Improving a nanobody against a Pelomicrobium DUF2007 protein

The target is a small DUF2007 domain-containing protein from Pelomicrobium, and the sequence used here may be one domain of it. The site is mostly helical, with both hydrophobic and acidic side chains. The binder is a nanobody, numbered sequentially along its chain. Nothing here is measured: all structures and binding effects are computational predictions.

Target sequence: MCPEYVELYRPIDVQELALIKLHLDARGIRFYVANENFGSLLPGTALGGMQLMVDRRDAARCAEILRDELGIQTPWQP

Starting nanobody: DVQLVESGGGLVQPGGSLRLSCAASESGFRRRAWAWYRQGPGEQRELVAVITSDGSASYADSVKGRFTISRDNAKNMVYLLMSNLRPEDTAVYYCNRSVRGPWGQGTQVTVSS

Modelled complex:
């Protein structure tokens, strides 16, 4: 079965992203970050340009991890 | 709400070591990830190290191999063991439960010859 990646969350900055990456890595969850280098350094766009993408099958679990361990609410819906 | 008290900073020579401590209020401590951040003069606060609820750790590239984060769930403590310190590590160090504020007062680390 090929993974279908969905957008889970847009980190507010690189520090939040680094934290989230660690938690997903520690749990063996595959992910990638779209626009991670964010070619735009514009305020707001640079902060909202990065997209955390996870396998659809992991999205609910990832949302729970972010909520329970990090206190982060995600906009993702099943 | 969480109450954070950082300690263990000081003046140290390059190449030296320090161990920072973070006393955190107990509510929810074990189920949360914890992190150390630092802020140098005139700089933005940056993530240094993270430890997950199950004890896995990760580090910023600038400190990998030199710093070790740990936690003691029985004492609600988070630690940062810093080795081979460099002048660039000079900063106020803060712990947090891996979310934005509130922040404690931090503990100053100064690395100077």
């Amino acid at each position: 079965m090929c993974p279908e990646y969905v957008e889970l969350y847009r980190p507010i900055d690189v520090q939040e992203l680094a934290l989230i990456k660690l938690h997903l890595d520690a749990r063996g969850i595959r992910f990638y970050v779209a626009n991670e280098n964010f070619g735009s350094l514009l305020p707001g766009t640079a902060l909202g340009g990065m997209q955390l993408m996870v396998d659809r099958r992991d999205a609910a679990r990832c949302a729970e991890i972010l909520r329970d361990e990090l206190g982060i609410q995600t906009p993702w819906q099943p | 709400d969480v109450q954070l008290v950082e300690s263990g900073g000081g003046l140290v020579q390059p190449g030296g070591s320090l161990r920072l401590s973070c006393a955190a209020s107990e509510s929810g401590f074990r189920r949360r990830a914890w992190a150390w951040y630092r802020q140098g003069p005139g700089e933005q606060r940056e993530l240094v190290a993270v430890i997950t609820s199950d004890g896995s750790a990760s580090y910023a590239d600038s400190v990998k191999g030199r710093f070790t984060i740990s936690r003691d769930n029985a004492k609600n403590m988070v630690y940062l063991l810093m080795s081979n310190l460099r002048p660039e590590d000079t900063a106020v160090y803060y712990c947090n439960r891996s979310v934005r504020g509130p922040w404690g007062q931090g503990t100053q680390v100064t690395v100077s010859s």

At the start, the binder's framework Arg45 hydrogen-bonds through its backbone to target Gln15, and Leu47 rests on target Ala18 and Leu19. CDR2 lies along target Leu22, His23 and Ala26, while binder Ala33 and Ser53 hydrogen-bond to target Glu69. In CDR3, Arg100 contacts target Ile12 and forms a salt bridge with Glu16. Each candidate is made from, and compared with, the parent sequence, meaning the best design so far.

Computationally, the binder carrying Arg32Asn in CDR1 and Ser53Ala in CDR2 binds less favorably than the parent sequence. Arg32 only grazes the target from Asp68 to Gly71, but Ser53 hydrogen-bonds to target Glu69 through both backbone and side chain. Alanine has no hydroxyl, and asparagine gives up a positive charge near acidic residues. Either loss could matter, and the candidate has no reliable placement to tell them apart.

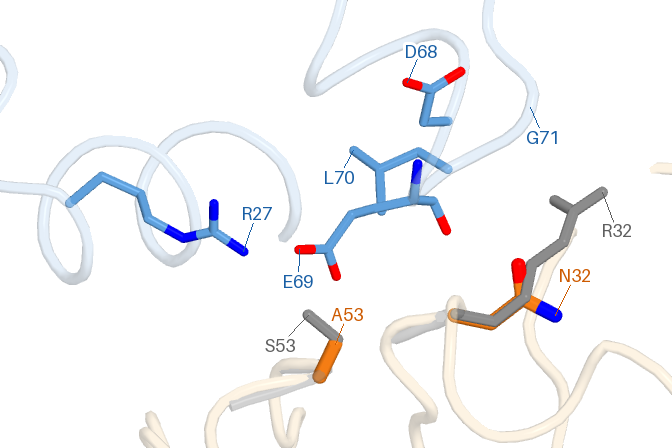
Arg32Asn and Ser53Ala overlaid on the parent pose near target Asp68 to Gly71, with old side chains gray, new ones orange and target residues blue. Each close-up shows one of several predicted models, with close polar atoms joined by dashes; the text counts only contacts that most of the models share.

Upon the mutations Ala33Thr, Ser53Leu and Ser56Asp, the complex is predicted to form far less readily. In the parent, CDR1 Ala33 sits against target His23 and shares a backbone hydrogen bond with Glu69, while CDR2 Ser56 touches target Ala26. The candidate adds a branched side chain, removes a hydroxyl and brings negative charge toward an acidic target. Its pose is uncertain, and no single cause can be assigned.

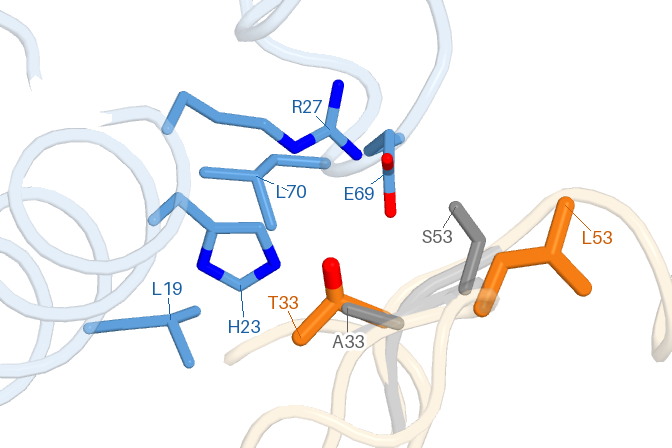
Ala33Thr and Ser53Leu overlaid on the parent pose near target His23, Glu69 and Leu70.

Per the model, binding after Ala33Ser alone moves downward, again without a dependable pose. Serine adds just one oxygen to the methyl group that meets target His23. Where two backbones come this close, even a hydroxyl may be awkward to accommodate.

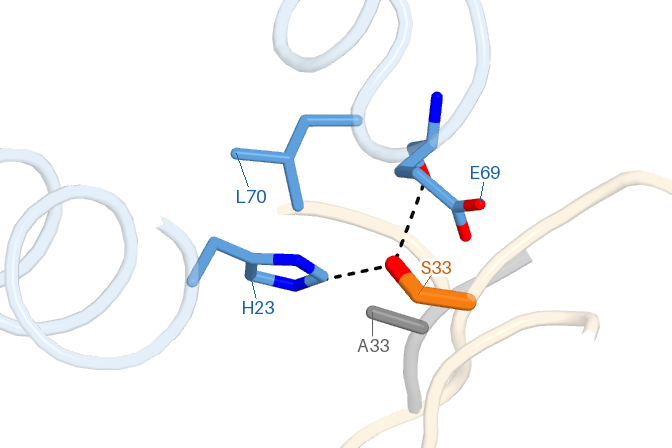
Ala33Ser beside target His23, Glu69 and Leu70.

The predicted affinity conferred by Arg32Trp, Ala33Leu and Ser58Asn trails that of the parent sequence by a wide margin. Two bulky hydrophobic groups enter CDR1 beside target Glu69, and an amide replaces the CDR2 serine touching target Leu22. Crowding at position 33 would fit the earlier results, but with three changes and no settled placement, that remains a guess.

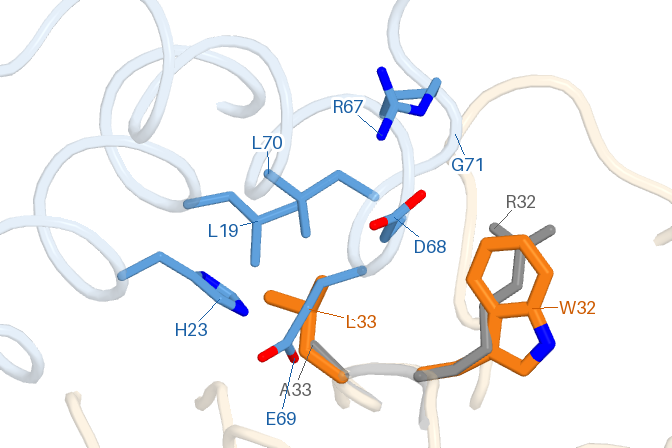
Ala33Leu and Arg32Trp overlaid on the parent pose near target Leu19, His23 and Arg67 to Gly71.

Applied to the parent sequence, Val50Ser in CDR2 strongly favors predicted binding. Valine lies against target Leu22, whereas serine hydrogen-bonds to target His23. Binder Arg32 also gains contacts, packing against target Leu70 and hydrogen-bonding to the backbones of Glu69 and Leu70. A small polar residue seems to suit the histidine and may let CDR1 seat more closely. This candidate becomes the parent sequence.

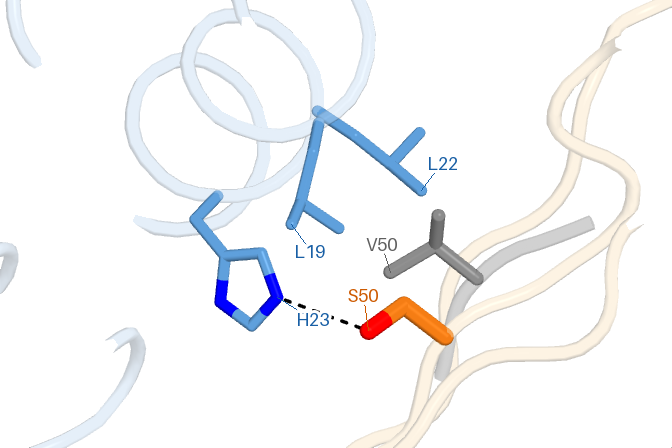
Val50Ser beside target Leu19, Leu22 and His23.

With Arg32Ile, the binder is computed to bind less favorably than its new parent. Isoleucine cannot replace arginine's hydrogen bonds to the backbone of target Glu69 and Leu70, and it only skims Asp68 and Glu69. Backbone carbonyls at the end of a helix are natural partners for a positively charged donor, which probably explains the loss.

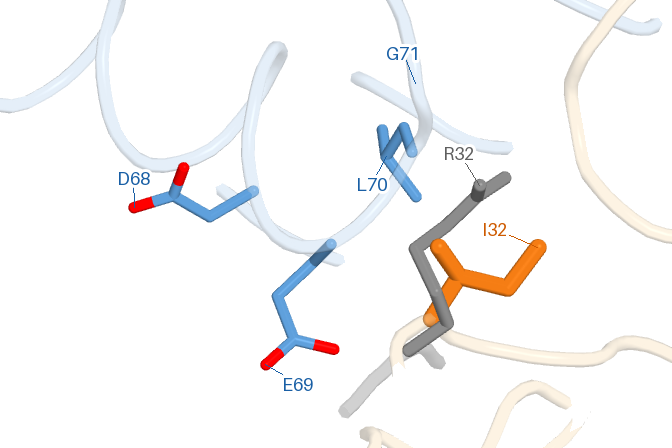
Arg32Ile beside target Asp68 to Gly71.

Upon Arg31Lys, Ser58Ile and Tyr59Met, the modelled complex forms more readily. Binder positions 31 and 59 stay peripheral, brushing target Asp68 and Leu22 respectively. The clearest change is at 58, where serine touches only target Leu22 but isoleucine spreads over Leu22, His23 and Ala26. Covering this largely nonpolar patch is a plausible source of the gain, although no candidate isolates it. All three mutations pass into the parent sequence.

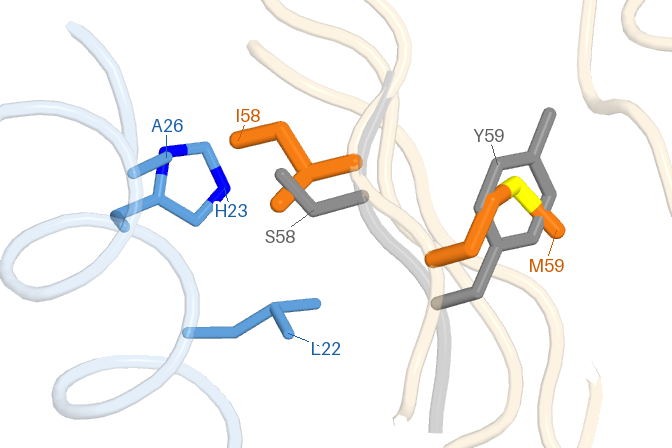
Ser58Ile and Tyr59Met beside target Leu22, His23 and Ala26.

After Ser53Tyr, predicted binding moves downward. The backbone hydrogen bond to target Glu69 survives, but the one from the side chain disappears. Tyrosine also has a hydroxyl, yet its ring probably holds that group too far out to do serine's job.

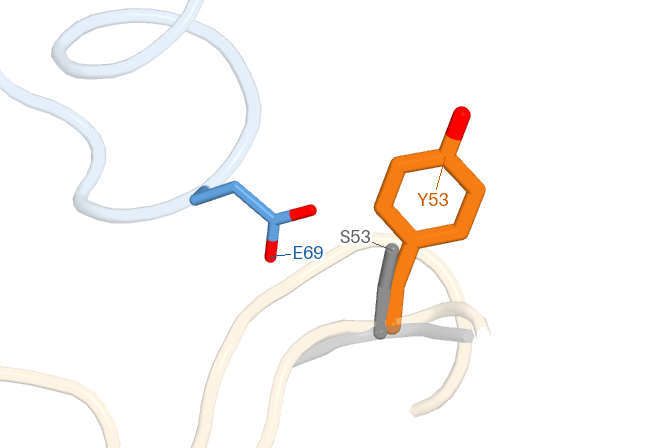
Ser53Tyr beside target Glu69.

The computed affinity conferred by Ser53Asp and Met59Phe falls short of the parent's. Aspartate keeps the backbone bond to target Glu69, but replaces serine's side-chain hydrogen bond with a negative charge close to that glutamate. Both it and binder Thr52 now press against Glu69, while phenylalanine, like methionine, hardly reaches target Leu22. The lost bond and charge repulsion are the likelier causes, though the two mutations are not separated.

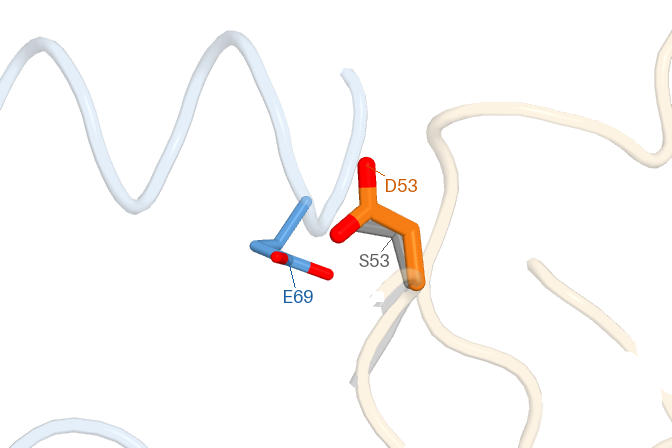
Ser53Asp beside target Glu69.

Applied to the parent sequence, Ala35Ile in CDR1 is predicted to disfavor binding. Isoleucine packs against target Leu19, which alanine scarcely reaches, and binder Val99 joins it there. However, binder Arg100 loses a hydrogen bond that it makes to target Tyr9 in the parent. The added bulk may shift CDR3, so that better local packing comes at a cost elsewhere.

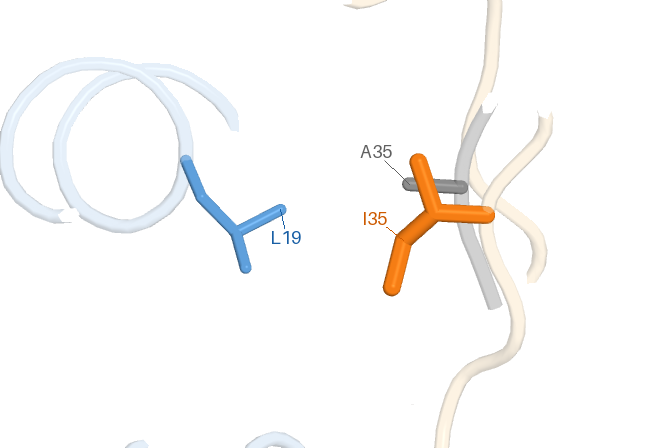
Ala35Ile beside target Leu19.

Computationally, the binder carrying Asp54Ser in CDR2 and Gly101Glu in CDR3 binds more favorably than the parent sequence. Neither position holds a steady contact with the target, before or after, and the only addition is packing between binder Arg45 and target Gln15. The contacts do not really explain this result, which may reflect loop shape or the placement of charge. Both mutations are carried forward.

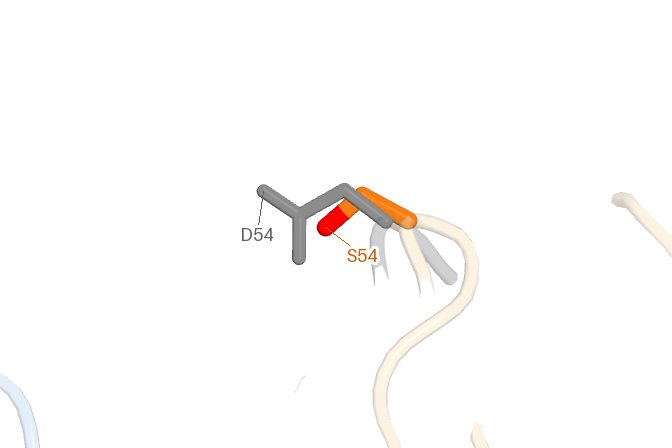
Asp54Ser, with no target residue close enough to be drawn.

Upon Arg32Lys and Ala33Ser, the complex is expected to form less readily. Lysine keeps the charge and the contact with target Gly71, but loses arginine's hydrogen bonds to the Glu69 and Leu70 backbone and its packing on Leu70. Ser33 retains the backbone pairing with Glu69 and offers its hydroxyl to that residue's backbone, while binder Val99 gains contact with target Ile12. Charge alone seems insufficient at 32, but Ala33Ser lowers predicted binding by itself in the starting design and may share the blame.

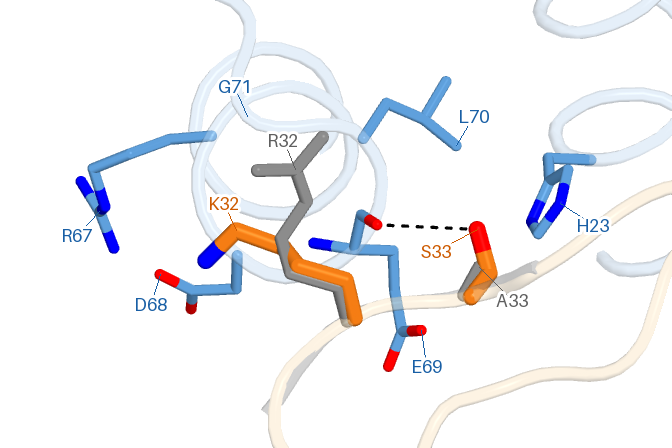
Arg32Lys and Ala33Ser beside target His23 and Arg67 to Gly71.

Per the model, Arg32Tyr moves binding downward. Tyrosine touches target Gly71 but makes neither of arginine's hydrogen bonds, and binder Arg45 loses its packing against target Gln15. Together with the isoleucine and lysine results, this suggests that the position needs the reach and multiple donors of a guanidinium group.

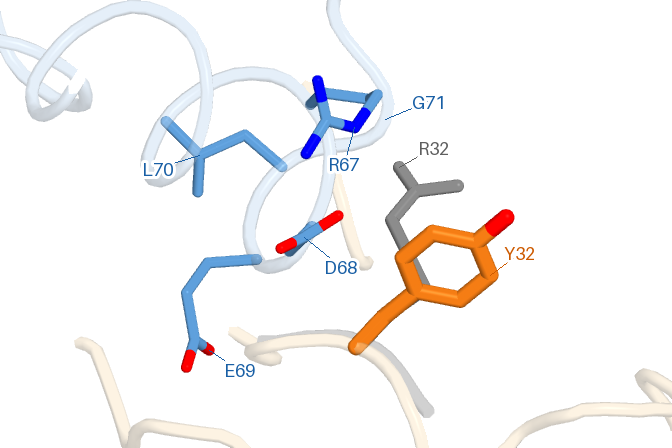
Arg32Tyr beside target Arg67 to Gly71.

The predicted affinity conferred by Thr52Asn and Ile58Leu, both in CDR2, roughly equals that of the parent sequence. Asparagine, like threonine here, only brushes target His23, Arg27 and Glu69. Leucine covers the same Leu22, His23 and Ala26 as isoleucine, so this patch appears to accept either branching pattern. The parent sequence stays unchanged.

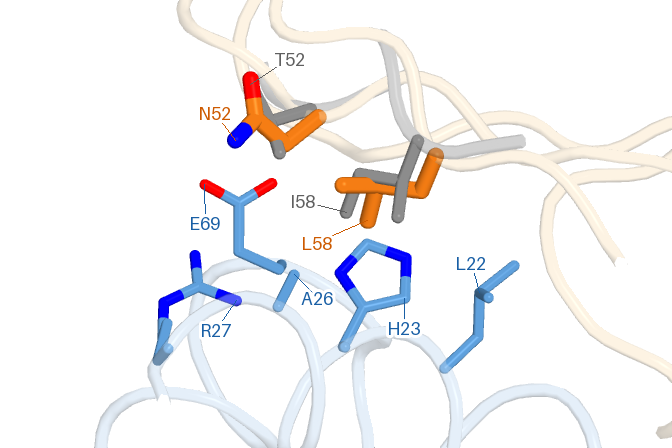
Ile58Leu and Thr52Asn beside target Leu22, His23, Ala26, Arg27 and Glu69.

Applied together, Ser50Arg and Val99Glu strongly disfavor modelled binding. In the parent, Ser50 fits against target His23 and hydrogen-bonds to it, while CDR3 Val99 lies against target Gln15 and Glu16. Arginine may be too large for the first position, and glutamate could repel Glu16 at the second. Both explanations are tentative, because the candidate cannot be placed reliably.

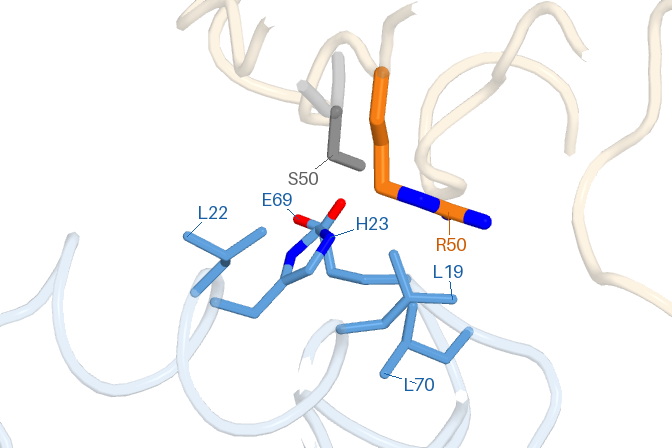
Ser50Arg beside target Leu19, Leu22, His23, Glu69 and Leu70.

With Lys31Arg, Ser50Val and Val99Tyr, the binder is computed to bind far less favorably than the parent sequence, and its pose is unresolved. Position 31 has little contact to lose. Restoring Val50 removes the hydroxyl that bonds to target His23 and reverses a large predicted gain, making it a likely contributor. Tyrosine may also crowd target Gln15 and Glu16, though its share is unknown.

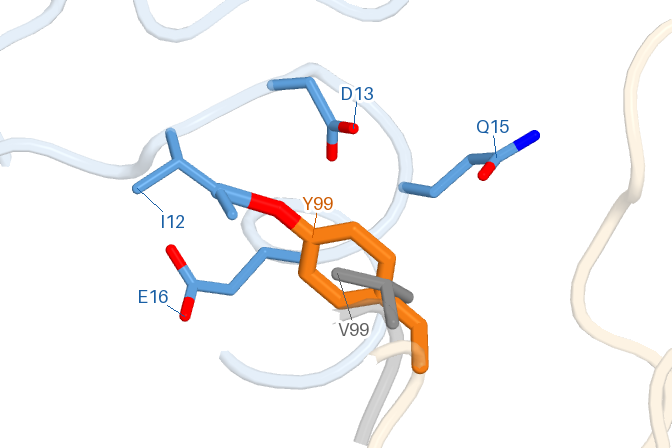
Val99Tyr beside target Ile12, Asp13, Gln15 and Glu16.

The best design overall carries Arg31Lys, Val50Ser, Asp54Ser, Ser58Ile, Tyr59Met and Gly101Glu. It is predicted to bind far better than the starting nanobody, with a confidently modelled interface.

Final nanobody: DVQLVESGGGLVQPGGSLRLSCAASESGFRKRAWAWYRQGPGEQRELVASITSSGSAIMADSVKGRFTISRDNAKNMVYLLMSNLRPEDTAVYYCNRSVREPWGQGTQVTVSS

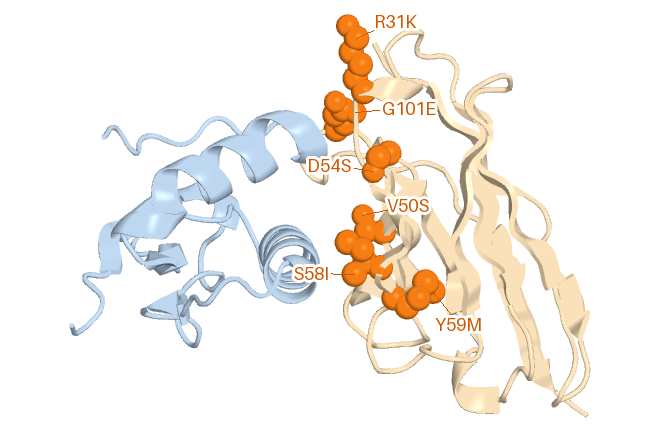
The whole final complex, with the target pale blue, the binder pale orange and side chains that differ from the start shown as orange spheres.

Against this target, the predictions favor precise hydrogen bonding around the helix end at Glu69 and Leu70. On the binder, that means arginine at 32 to reach the backbone, alanine at 33 where the two backbones pair, and serine at 53 to engage Glu69. Along the other helix, they favor a small hydroxyl at binder position 50 for target His23, and isoleucine or leucine at 58 over target Leu22, His23 and Ala26.

The rest of the modelled interface comes from retained residues. The binder's framework Tyr37 and Arg45 meet target Gln15, and Leu47 covers target Ala18, Leu19 and Leu22. In CDR3, the compact Val99 lies against target Gln15 and Glu16, while Arg100 links target Tyr9, Ile12 and Glu16. The predictions argue against replacing Arg32 or Ser53 and against enlarging positions 33, 35 or 50. Less certainly, since these changes come only in combinations, they also discourage a large ring at 99 and acidic side chains close to target Glu69 or Glu16.